The starting design was a 123-residue nanobody (VHH) that sat against a PqqD family protein from Archaea, with CDR1 and CDR2 mainly on the target's helices and CDR3 running along a strand.

Target sequence: MLLKREDEKIIIRRGMVGNDMDGTPLLINGRGEAYRVNDTAVSLWNMCNGITFEDLYLEVLRISSGDEDDVRKSLEKMVKQFHKISVVEMKEMGRGNGGPSADRRPGMQT

Starting design: QVQLQESGGGLVQPGGSLRLSCAASGFSILFSNMYWVRQAPEKGLEWVSTITALRDTTYYKDSVKGRFTVSRDNAKNTLYLQMNSLKPEDAAQYYCAKQPVVEPASIPPMASRGQGTQVTVSS

Computed backbone of the complex, before any changes:
């Protein structure tokens, strides 16, 4: 499974976390669009710190009661949804903006 | 499309046992917090139990702790509630429910639940 597709992209969280008036977690993208999420979604989003999909999958598999196929399929859908709502970006592992350490920012704290 | 279908209810005597099932389709229960709630006549919905996404951490209403066990089978995409030592106050329509994993904050919150299954406890 040394796959160039998986190894060549990293997943980077964008936006910020907030709370609704009743304490429900929100993910807020760069356009200010807010999405209600559960605690698991927030945890997965926080793990998207420049991680490849395969490494994210392995970490989720380690902490999950699900089997390999269930975890992989469910995580693929979740990452695609995060990308669709612009709370993650996917970048090639090229040398440009993918350099070390520049990314722990901007208003995100965990 | 998201569907939840409860089953396994019935009539039992006090002290009896039942196992409820909730078959889920249209989503994976792995990433969802799943809930059992119940409604007795002339009462509102009452939370019974939660099983968390991923790690299967369980929580119970105090009055059912030690008697009820929530579990799930991810391969069958099915949630269970094992109910032991049933009491008359446990009689209710039981529902499984999920919260959305991600939904726009611009729309009203929406929880999905099934049609329920009836638990009756009588002598």
């Amino acid at each position: 499974m040394l796959l160039k597709r998986e190894d060549e992209k990293i997943i980077i969280r964008r936006g910020m976390v907030g709370n609704d008036m009743d304490g429900t977690p929100l993910l807020i993208n760069g356009r200010g669009e807010a999405y209600r999420v559960n605690d698991t979604a927030v945890s997965l989003w926080n793990m998207c710190n420049g991680i490849t999909f395969e490494d994210l999958y392995l970490e989720v598999l380690r902490i999950s009661s699900g089997d390999e196929d269930d975890v992989r399929k469910s995580l693929e859908k979740m990452v695609k949804q995060f990308h669709k709502i612009s709370v993650v970006e996917m970048k090639e592992m090229g040398r440009g903006n993918g350099g070390p350490s520049a990314d722990r920012r901007p208003g995100m704290q965990t | 499309q998201v569907q939840l279908q409860e089953s396994g209810g019935g009539l039992v005597q006090p002290g009896g046992s039942l196992r409820l099932s909730c078959a889920a389709s249209g989503f994976s229960i792995l990433f969802s917090n799943m809930y059992w709630v119940r409604q007795a006549p002339e009462k509102g919905l009452e939370w019974v139990s939660t099983i968390t996404a991923l790690r299967d951490t369980t929580y119970y209403k105090d009055s059912v702790k030690g008697r009820f066990t929530v579990s799930r089978d991810n391969a069958k995409n099915t949630l269970y509630l094992q109910m032991n030592s049933l009491k008359p106050e446990d009689a209710a329509q039981y529902y499984c429910a999920k919260q959305p994993v991600v939904e726009p904050a611009s729309i009203p919150p929406m929880a999905s639940r099934g049609q329920g299954t009836q638990v009756t406890v009588s002598s």

Numbering is sequential along each chain, with no antibody scheme applied. In CDR1, Phe31 lay among the target's helical side chains. In CDR2, Leu54 and Asp56 hydrogen-bonded to target Ser65. CDR3 paired its backbone with target Ala34, Arg36 and Asn38, and its Glu103 formed a salt bridge with that arginine. Every structure and binding outcome here was computed, and none was measured. Each mutant was built on, and compared with, the best design so far, called the working design.

The first mutant changed Leu54 to Arg and Arg55 to Lys. Leu54 had rested on target Thr40 and paired backbones with Ser65, while Arg55 had touched target Ile63. With both edits in place, predicted binding was weaker than for the working design. No reliable pose emerged. Putting a charge in place of leucine may have hurt, but the edits were not separated.

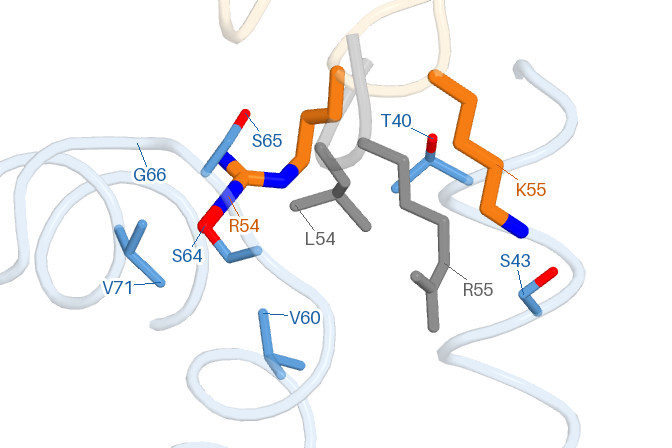
Leu54 to Arg and Arg55 to Lys near target Thr40, Val60 and Ser65, with old side chains gray, new ones orange and target residues blue. These views use one predicted model apiece and draw its polar contacts as dashes; the description keeps to bonds found in a majority of the models.

Phe31 to Val came with Val101 to Ile in CDR3. The phenylalanine had contacted target Thr40, Leu44, Ser74, Leu75 and Met78, and the valine had touched target Asn38 and Met78. What the pair did was reduce predicted binding. The mutant could not be placed with confidence, but a valine at 31 would probably fill less of that largely hydrophobic pocket.

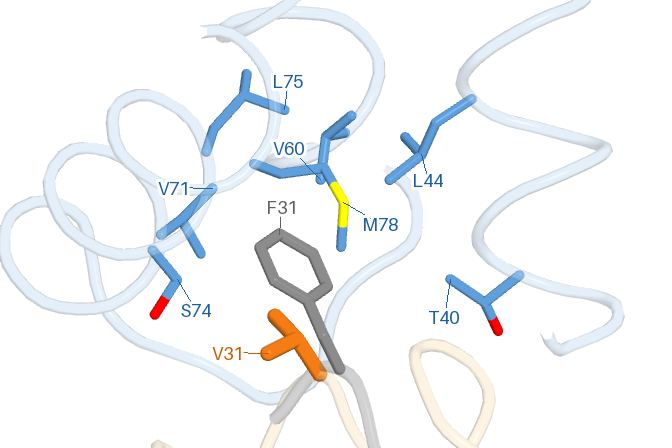
Phe31 to Val, overlaid on the earlier design's pose, among target Leu44, Leu75 and Met78.

Leu54, beside target Thr40 and Ser65, was next changed to Thr alone. The prediction flagged this mutant as probably looser than the working design. Its pose was uncertain, though a shorter, more polar side chain plausibly covered less of the neighboring helices.

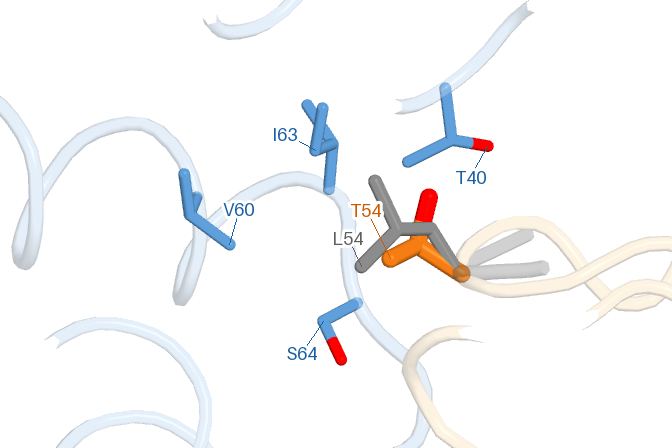
Leu54 to Thr, overlaid on the earlier design's pose, near target Thr40, Val60 and Ile63.

Phe31 to Tyr added a hydroxyl to the ring that had lain against target Leu44, Leu75 and Met78. The mutant's predicted affinity decreased. There was no dependable pose to inspect, but such nonpolar surroundings may offer a hydroxyl neither room nor a hydrogen-bond partner.

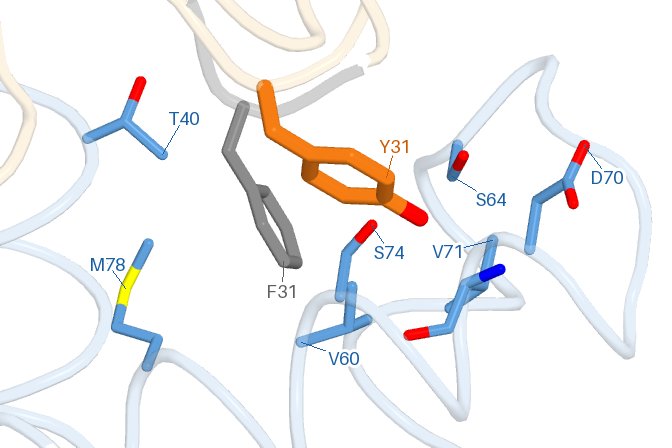
Phe31 to Tyr with target Thr40, Val60, Ser74 and Met78.

Val101 to Ala and Pro108 to Val both fell in CDR3. Val101 had paired backbones with target Asn38 and touched Met78, whereas Pro108 had only grazed target Arg36. For this pair, computed binding was lower. No trustworthy contacts were available, so lost packing and a more flexible loop both remained possible causes.

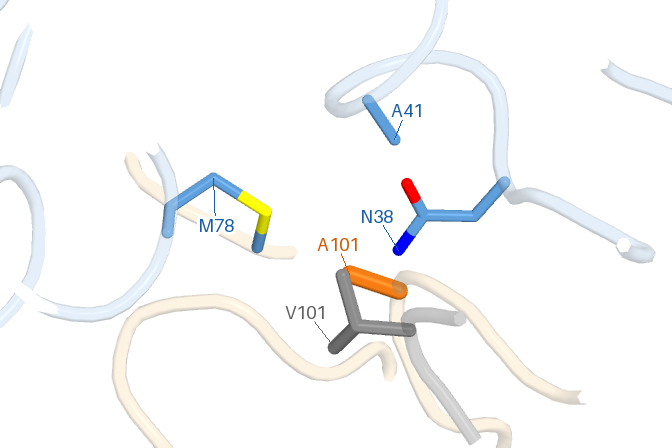
Val101 to Ala near target Asn38, Ala41 and Met78.

Leu54 to Tyr put an aromatic ring where leucine had met target Thr40. With tyrosine in place, modelled binding was weaker than for the working design. The complex was not confidently placed. Taken with the arginine and threonine mutants, the result suggested that this site suited a medium-sized aliphatic side chain.

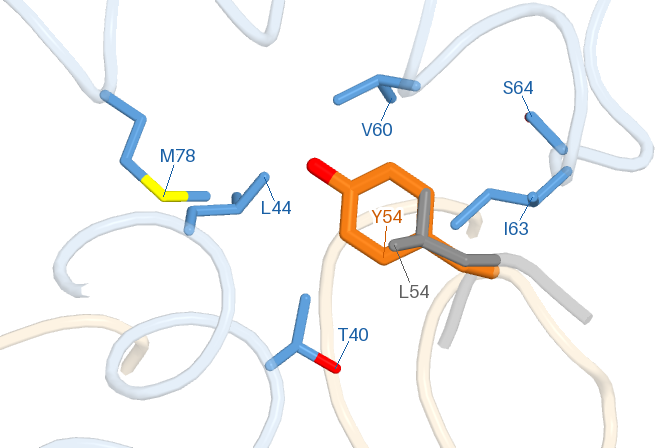
Leu54 to Tyr with target Thr40, Leu44, Val60 and Ile63.

Phe31 to His was combined with Val101 to Leu, replacing residues that had both contacted target Met78 and hydrogen-bonded to Asn38 through their backbones. What these edits did was lower the expected binding. No firm pose resulted. Histidine is smaller and more polar than phenylalanine and may have matched the pocket poorly, although the leucine could also have contributed.

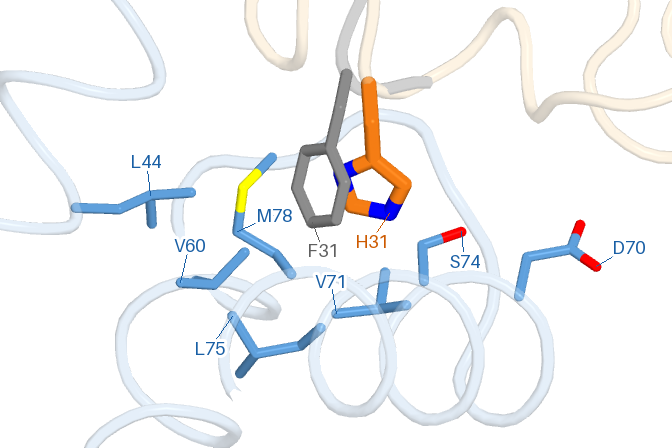
Phe31 to His, overlaid on the earlier design's pose, among target Leu44, Val60, Leu75 and Met78.

Phe31 to His was then paired with Ala105 to Tyr. Phe31 had occupied the helical pocket, while Ala105 in CDR3 had lain against target Ala34, with backbone hydrogen bonds to it and to Arg36. This mutant was flagged in the prediction as probably looser. Without a credible pose, a polar ring in the pocket could not be told apart from crowding at the strand. The starting design remained the working design.

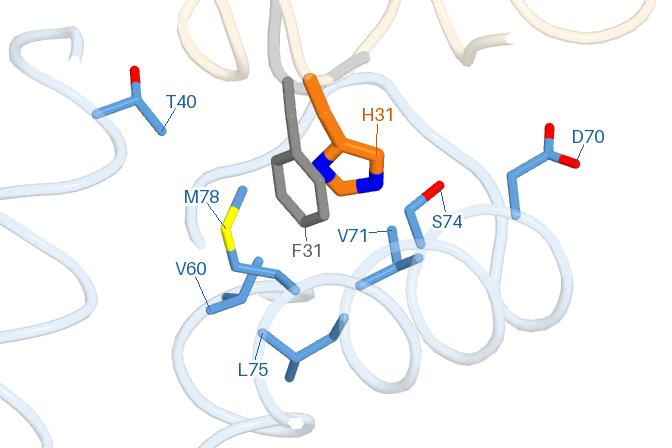
Phe31 to His, overlaid on the earlier design's pose, near target Thr40, Val71, Ser74 and Met78.

Ser32 to Thr in CDR1 came with Val102 to Ile in CDR3. Ser32 had only brushed target Asn38, and Val102 had contacted target Tyr35, Val37 and Gln81. The mutant's predicted affinity increased greatly, and it became the working design. Thr32 hydrogen-bonded to target Asn38, while Ile102 kept target Tyr35 and Gln81 and exchanged Val37 for Met78 and Phe82. Leu54 gained target Ile63 and Ser64, and a backbone hydrogen bond to target Asn38 passed from Val101 to Pro100. Isoleucine's extra carbon may have filled hydrophobic space between strand and helix, but neither edit was tested alone.

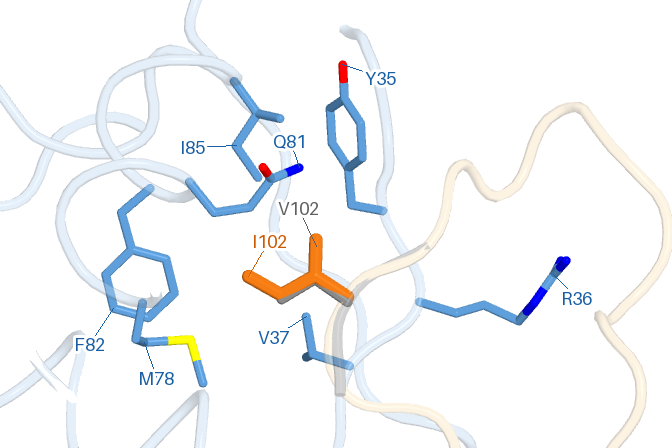
Val102 to Ile among target Tyr35, Met78, Gln81 and Phe82.

Gln99 to Glu altered a CDR3 residue that had made no consistent contact with the target. For this edit, predicted binding was higher, and Glu99 was carried forward. The glutamate lay against target Asn38 and hydrogen-bonded to it. Elsewhere, Phe31 reached target Val60 and Val101 left target Met78. A carboxylate is a good acceptor for an asparagine's amide hydrogens, which probably helped secure the base of CDR3.

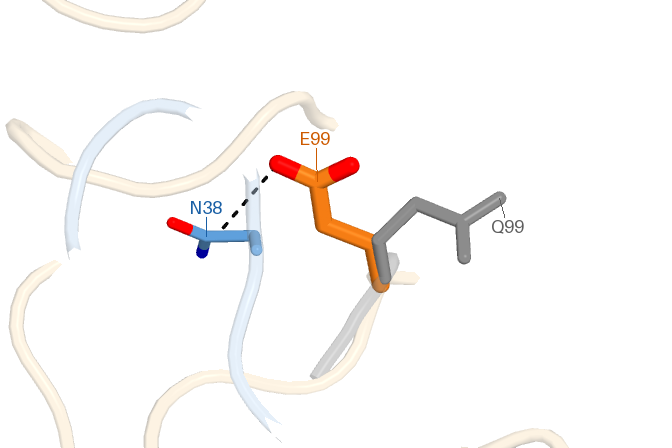
Gln99 to Glu beside target Asn38.

Leu54 to His replaced a side chain that now touched target Thr40, Ile63 and Ser64. With histidine in place, computed binding was weaker than for the working design. His54 kept target Ser64 and the backbone hydrogen bonds to Ser65 but lost Thr40 and Ile63. Binder Ala53 also left target Thr40, and binder Ala75 lost its hydrogen bond to target Asp70. Because the backbone pairing survived, leucine's nonpolar packing was probably what mattered.

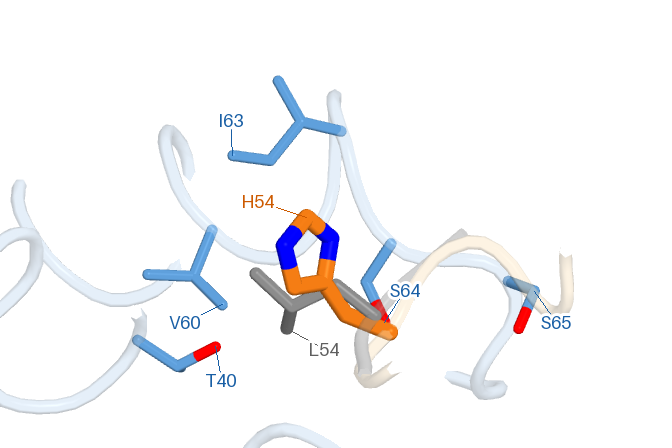
Leu54 to His with target Thr40, Ile63, Ser64 and Ser65.

Pro104 to Val changed a CDR3 residue that had rested on target Tyr35 and hydrogen-bonded through its backbone to Arg36. What the edit did was reduce modelled binding. Valine kept both contacts and Ala105 gained target Tyr35, but Glu103 no longer packed against target Arg36. The proline ring may have held the loop in a shape suited to the strand.

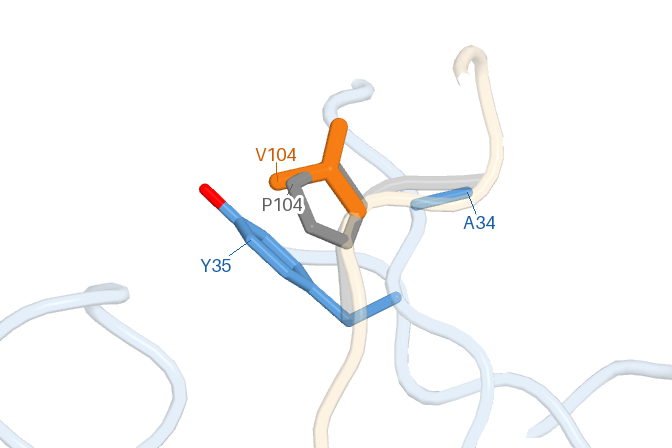
Pro104 to Val beside target Ala34 and Tyr35.

Ser106 to Trp and Pro108 to Trp put large rings into CDR3. Ser106 had scarcely reached target Ala34, and the Pro108 backbone had hydrogen-bonded to target Arg36. The prediction marked the pair as probably looser than the working design. Trp106 lay against target Glu33 and Tyr35, but Trp108 lost the hydrogen bond and Phe31 lost target Val60. The added surface apparently did not make up for disturbing the loop.

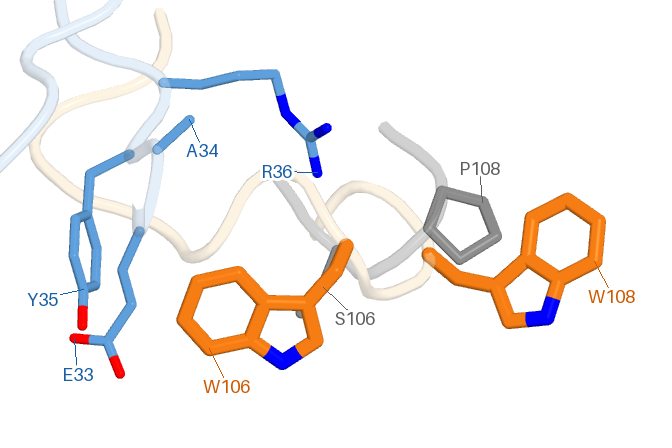
Ser106 to Trp and Pro108 to Trp along target Glu33, Ala34, Tyr35 and Arg36.

In CDR1, Ser28 to Leu came with Leu30 to Asn. Ser28 had hydrogen-bonded to target Ser74, and Leu30 had touched target Val71. This mutant's expected affinity decreased. Leu28 contacted target Ser74 and Lys77, while Asn30 took over the hydrogen bond and gave up Val71. Phe31 lost target Thr40 and Val60, so swapping the polar and nonpolar positions may have shifted CDR1 on the helix.

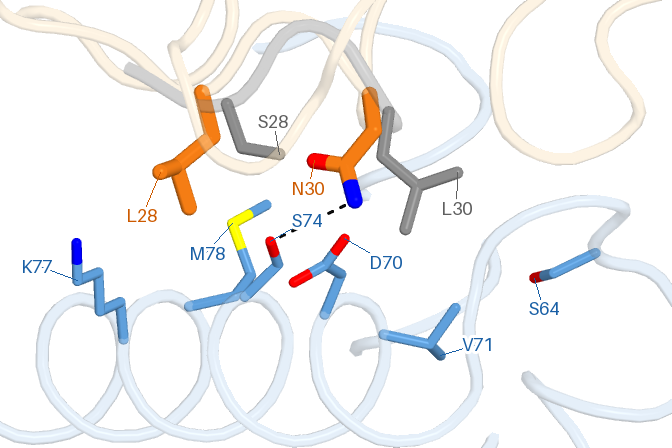
Ser28 to Leu and Leu30 to Asn near target Val71, Ser74 and Lys77.

Ser28 to Leu was also combined with Pro109 to Trp in CDR3. The serine had bonded to target Ser74, and the proline had leaned on target Arg36. For this pair, predicted binding was far lower. Leu28 again met target Ser74 and Lys77, and Trp109 spread over target Thr24, Arg36, Val37 and Asn38. Glu99 stopped packing against target Asn38, and Phe31 lost target Val60. The indole may have crowded the area around Asn38, though its effect was not isolated.

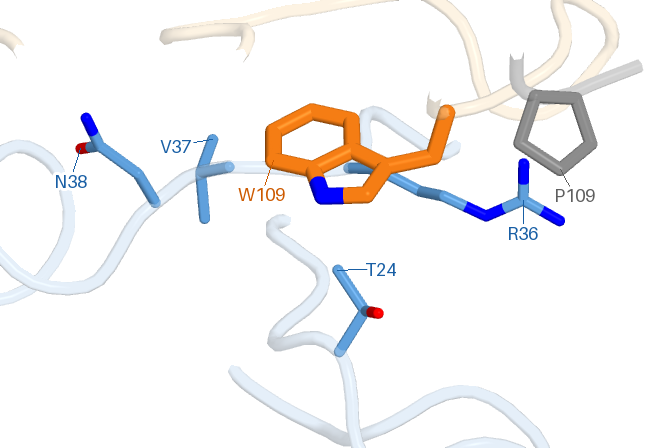
Pro109 to Trp with target Thr24, Arg36, Val37 and Asn38.

Pro100 to Leu replaced a CDR3 residue that had touched target Arg36 and made a backbone hydrogen bond to Asn38. With leucine in place, modelled binding was far weaker than for the working design. Leu100 kept both contacts and added target Val37, while Leu54 lost target Ile63. The contacts did not explain so large a drop, and losing proline's restraint on the backbone was one possible cause.

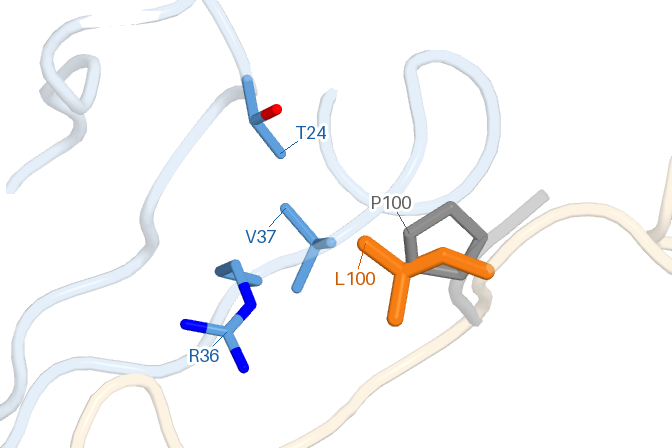
Pro100 to Leu near target Thr24, Arg36 and Val37.

Arg55 to Gly in CDR2 came with Ile107 to Glu in CDR3. Arg55 had lain against target Ile63, and the Ile107 backbone had hydrogen-bonded to target Arg36. What these edits did was weaken predicted binding. Gly55 only skimmed target Ile63 and Ser65, Glu107 kept the backbone bond, and Phe31 lost target Val60. Glycine probably removed useful packing and loosened CDR2.

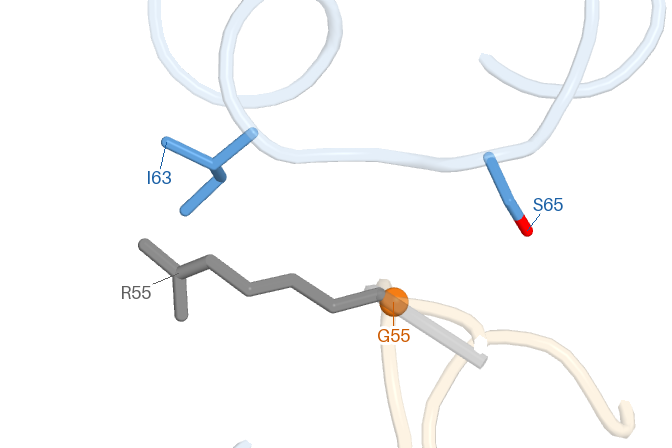
Arg55 to Gly beside target Ile63 and Ser65.

Thr32 to Tyr was paired with the same Ile107 to Glu edit. In the working design, Thr32 by now only grazed target Asn38, and Ile107 met target Arg36 through its backbone. The prediction flagged this mutant as probably tighter, and both edits were kept. Tyr32 lay against target Asn38, Glu107 retained the backbone bond, and Ser28 added packing with target Ser74, although Pro100 lost its contacts with target Arg36 and Asn38. The ring may have covered the asparagine better, and the acid may have complemented the nearby arginine, though no new salt bridge appeared. Neither edit could be credited alone.

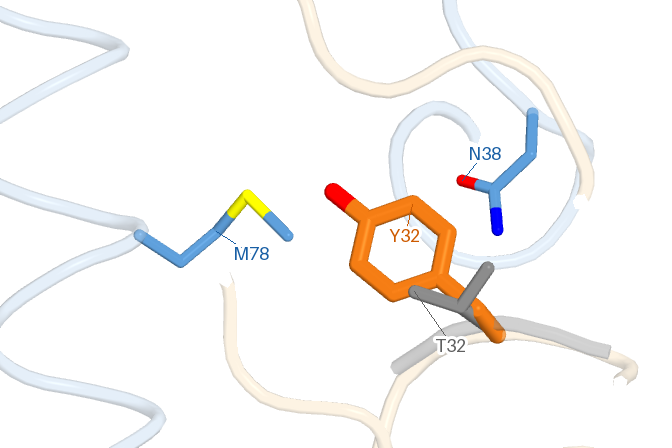
Thr32 to Tyr near target Asn38 and Met78.

That mutant was the best of the series, with a confidently modelled interface and far stronger predicted binding than the start. Its net edits were Ser32 to Tyr, Gln99 to Glu, Val102 to Ile and Ile107 to Glu.

Final design: QVQLQESGGGLVQPGGSLRLSCAASGFSILFYNMYWVRQAPEKGLEWVSTITALRDTTYYKDSVKGRFTVSRDNAKNTLYLQMNSLKPEDAAQYYCAKEPVIEPASEPPMASRGQGTQVTVSS

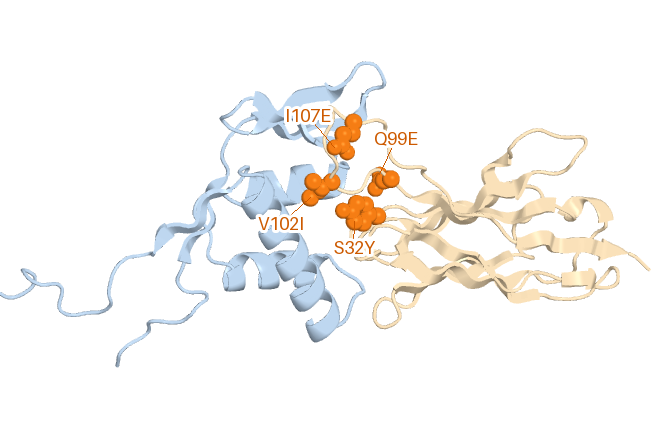
The whole final complex, with the target pale blue, the binder pale orange and side chains that differ from the start as orange spheres.

On the target's helices, the predictions favored closely fitted nonpolar side chains: phenylalanine at binder position 31 against target Leu44, Val60, Leu75 and Met78, and leucine at 54 against target Thr40 and Ile63. The best design flanked these with Ser28, Leu30, Arg55 and Asp56. Around target Asn38, the predictions favored glutamate at 99 as a hydrogen-bond partner. Tyrosine at 32 and isoleucine at 102, the latter against target Tyr35 and Phe82, were favored as parts of paired edits. Along the strand, the preferred designs kept the CDR3 backbone hydrogen bonds, the salt bridge from Glu103 to target Arg36, and prolines at 100 and 104, while position 107 accommodated glutamate.

The predictions argued against more polar or differently sized residues at 31 and 54, and against replacing the CDR3 prolines. On paired evidence only, they also disfavored glycine at 55, leucine at 28, substitutes for Val101, and large aromatic rings at 105, 106, 108 or 109, even where those rings touched more of the target.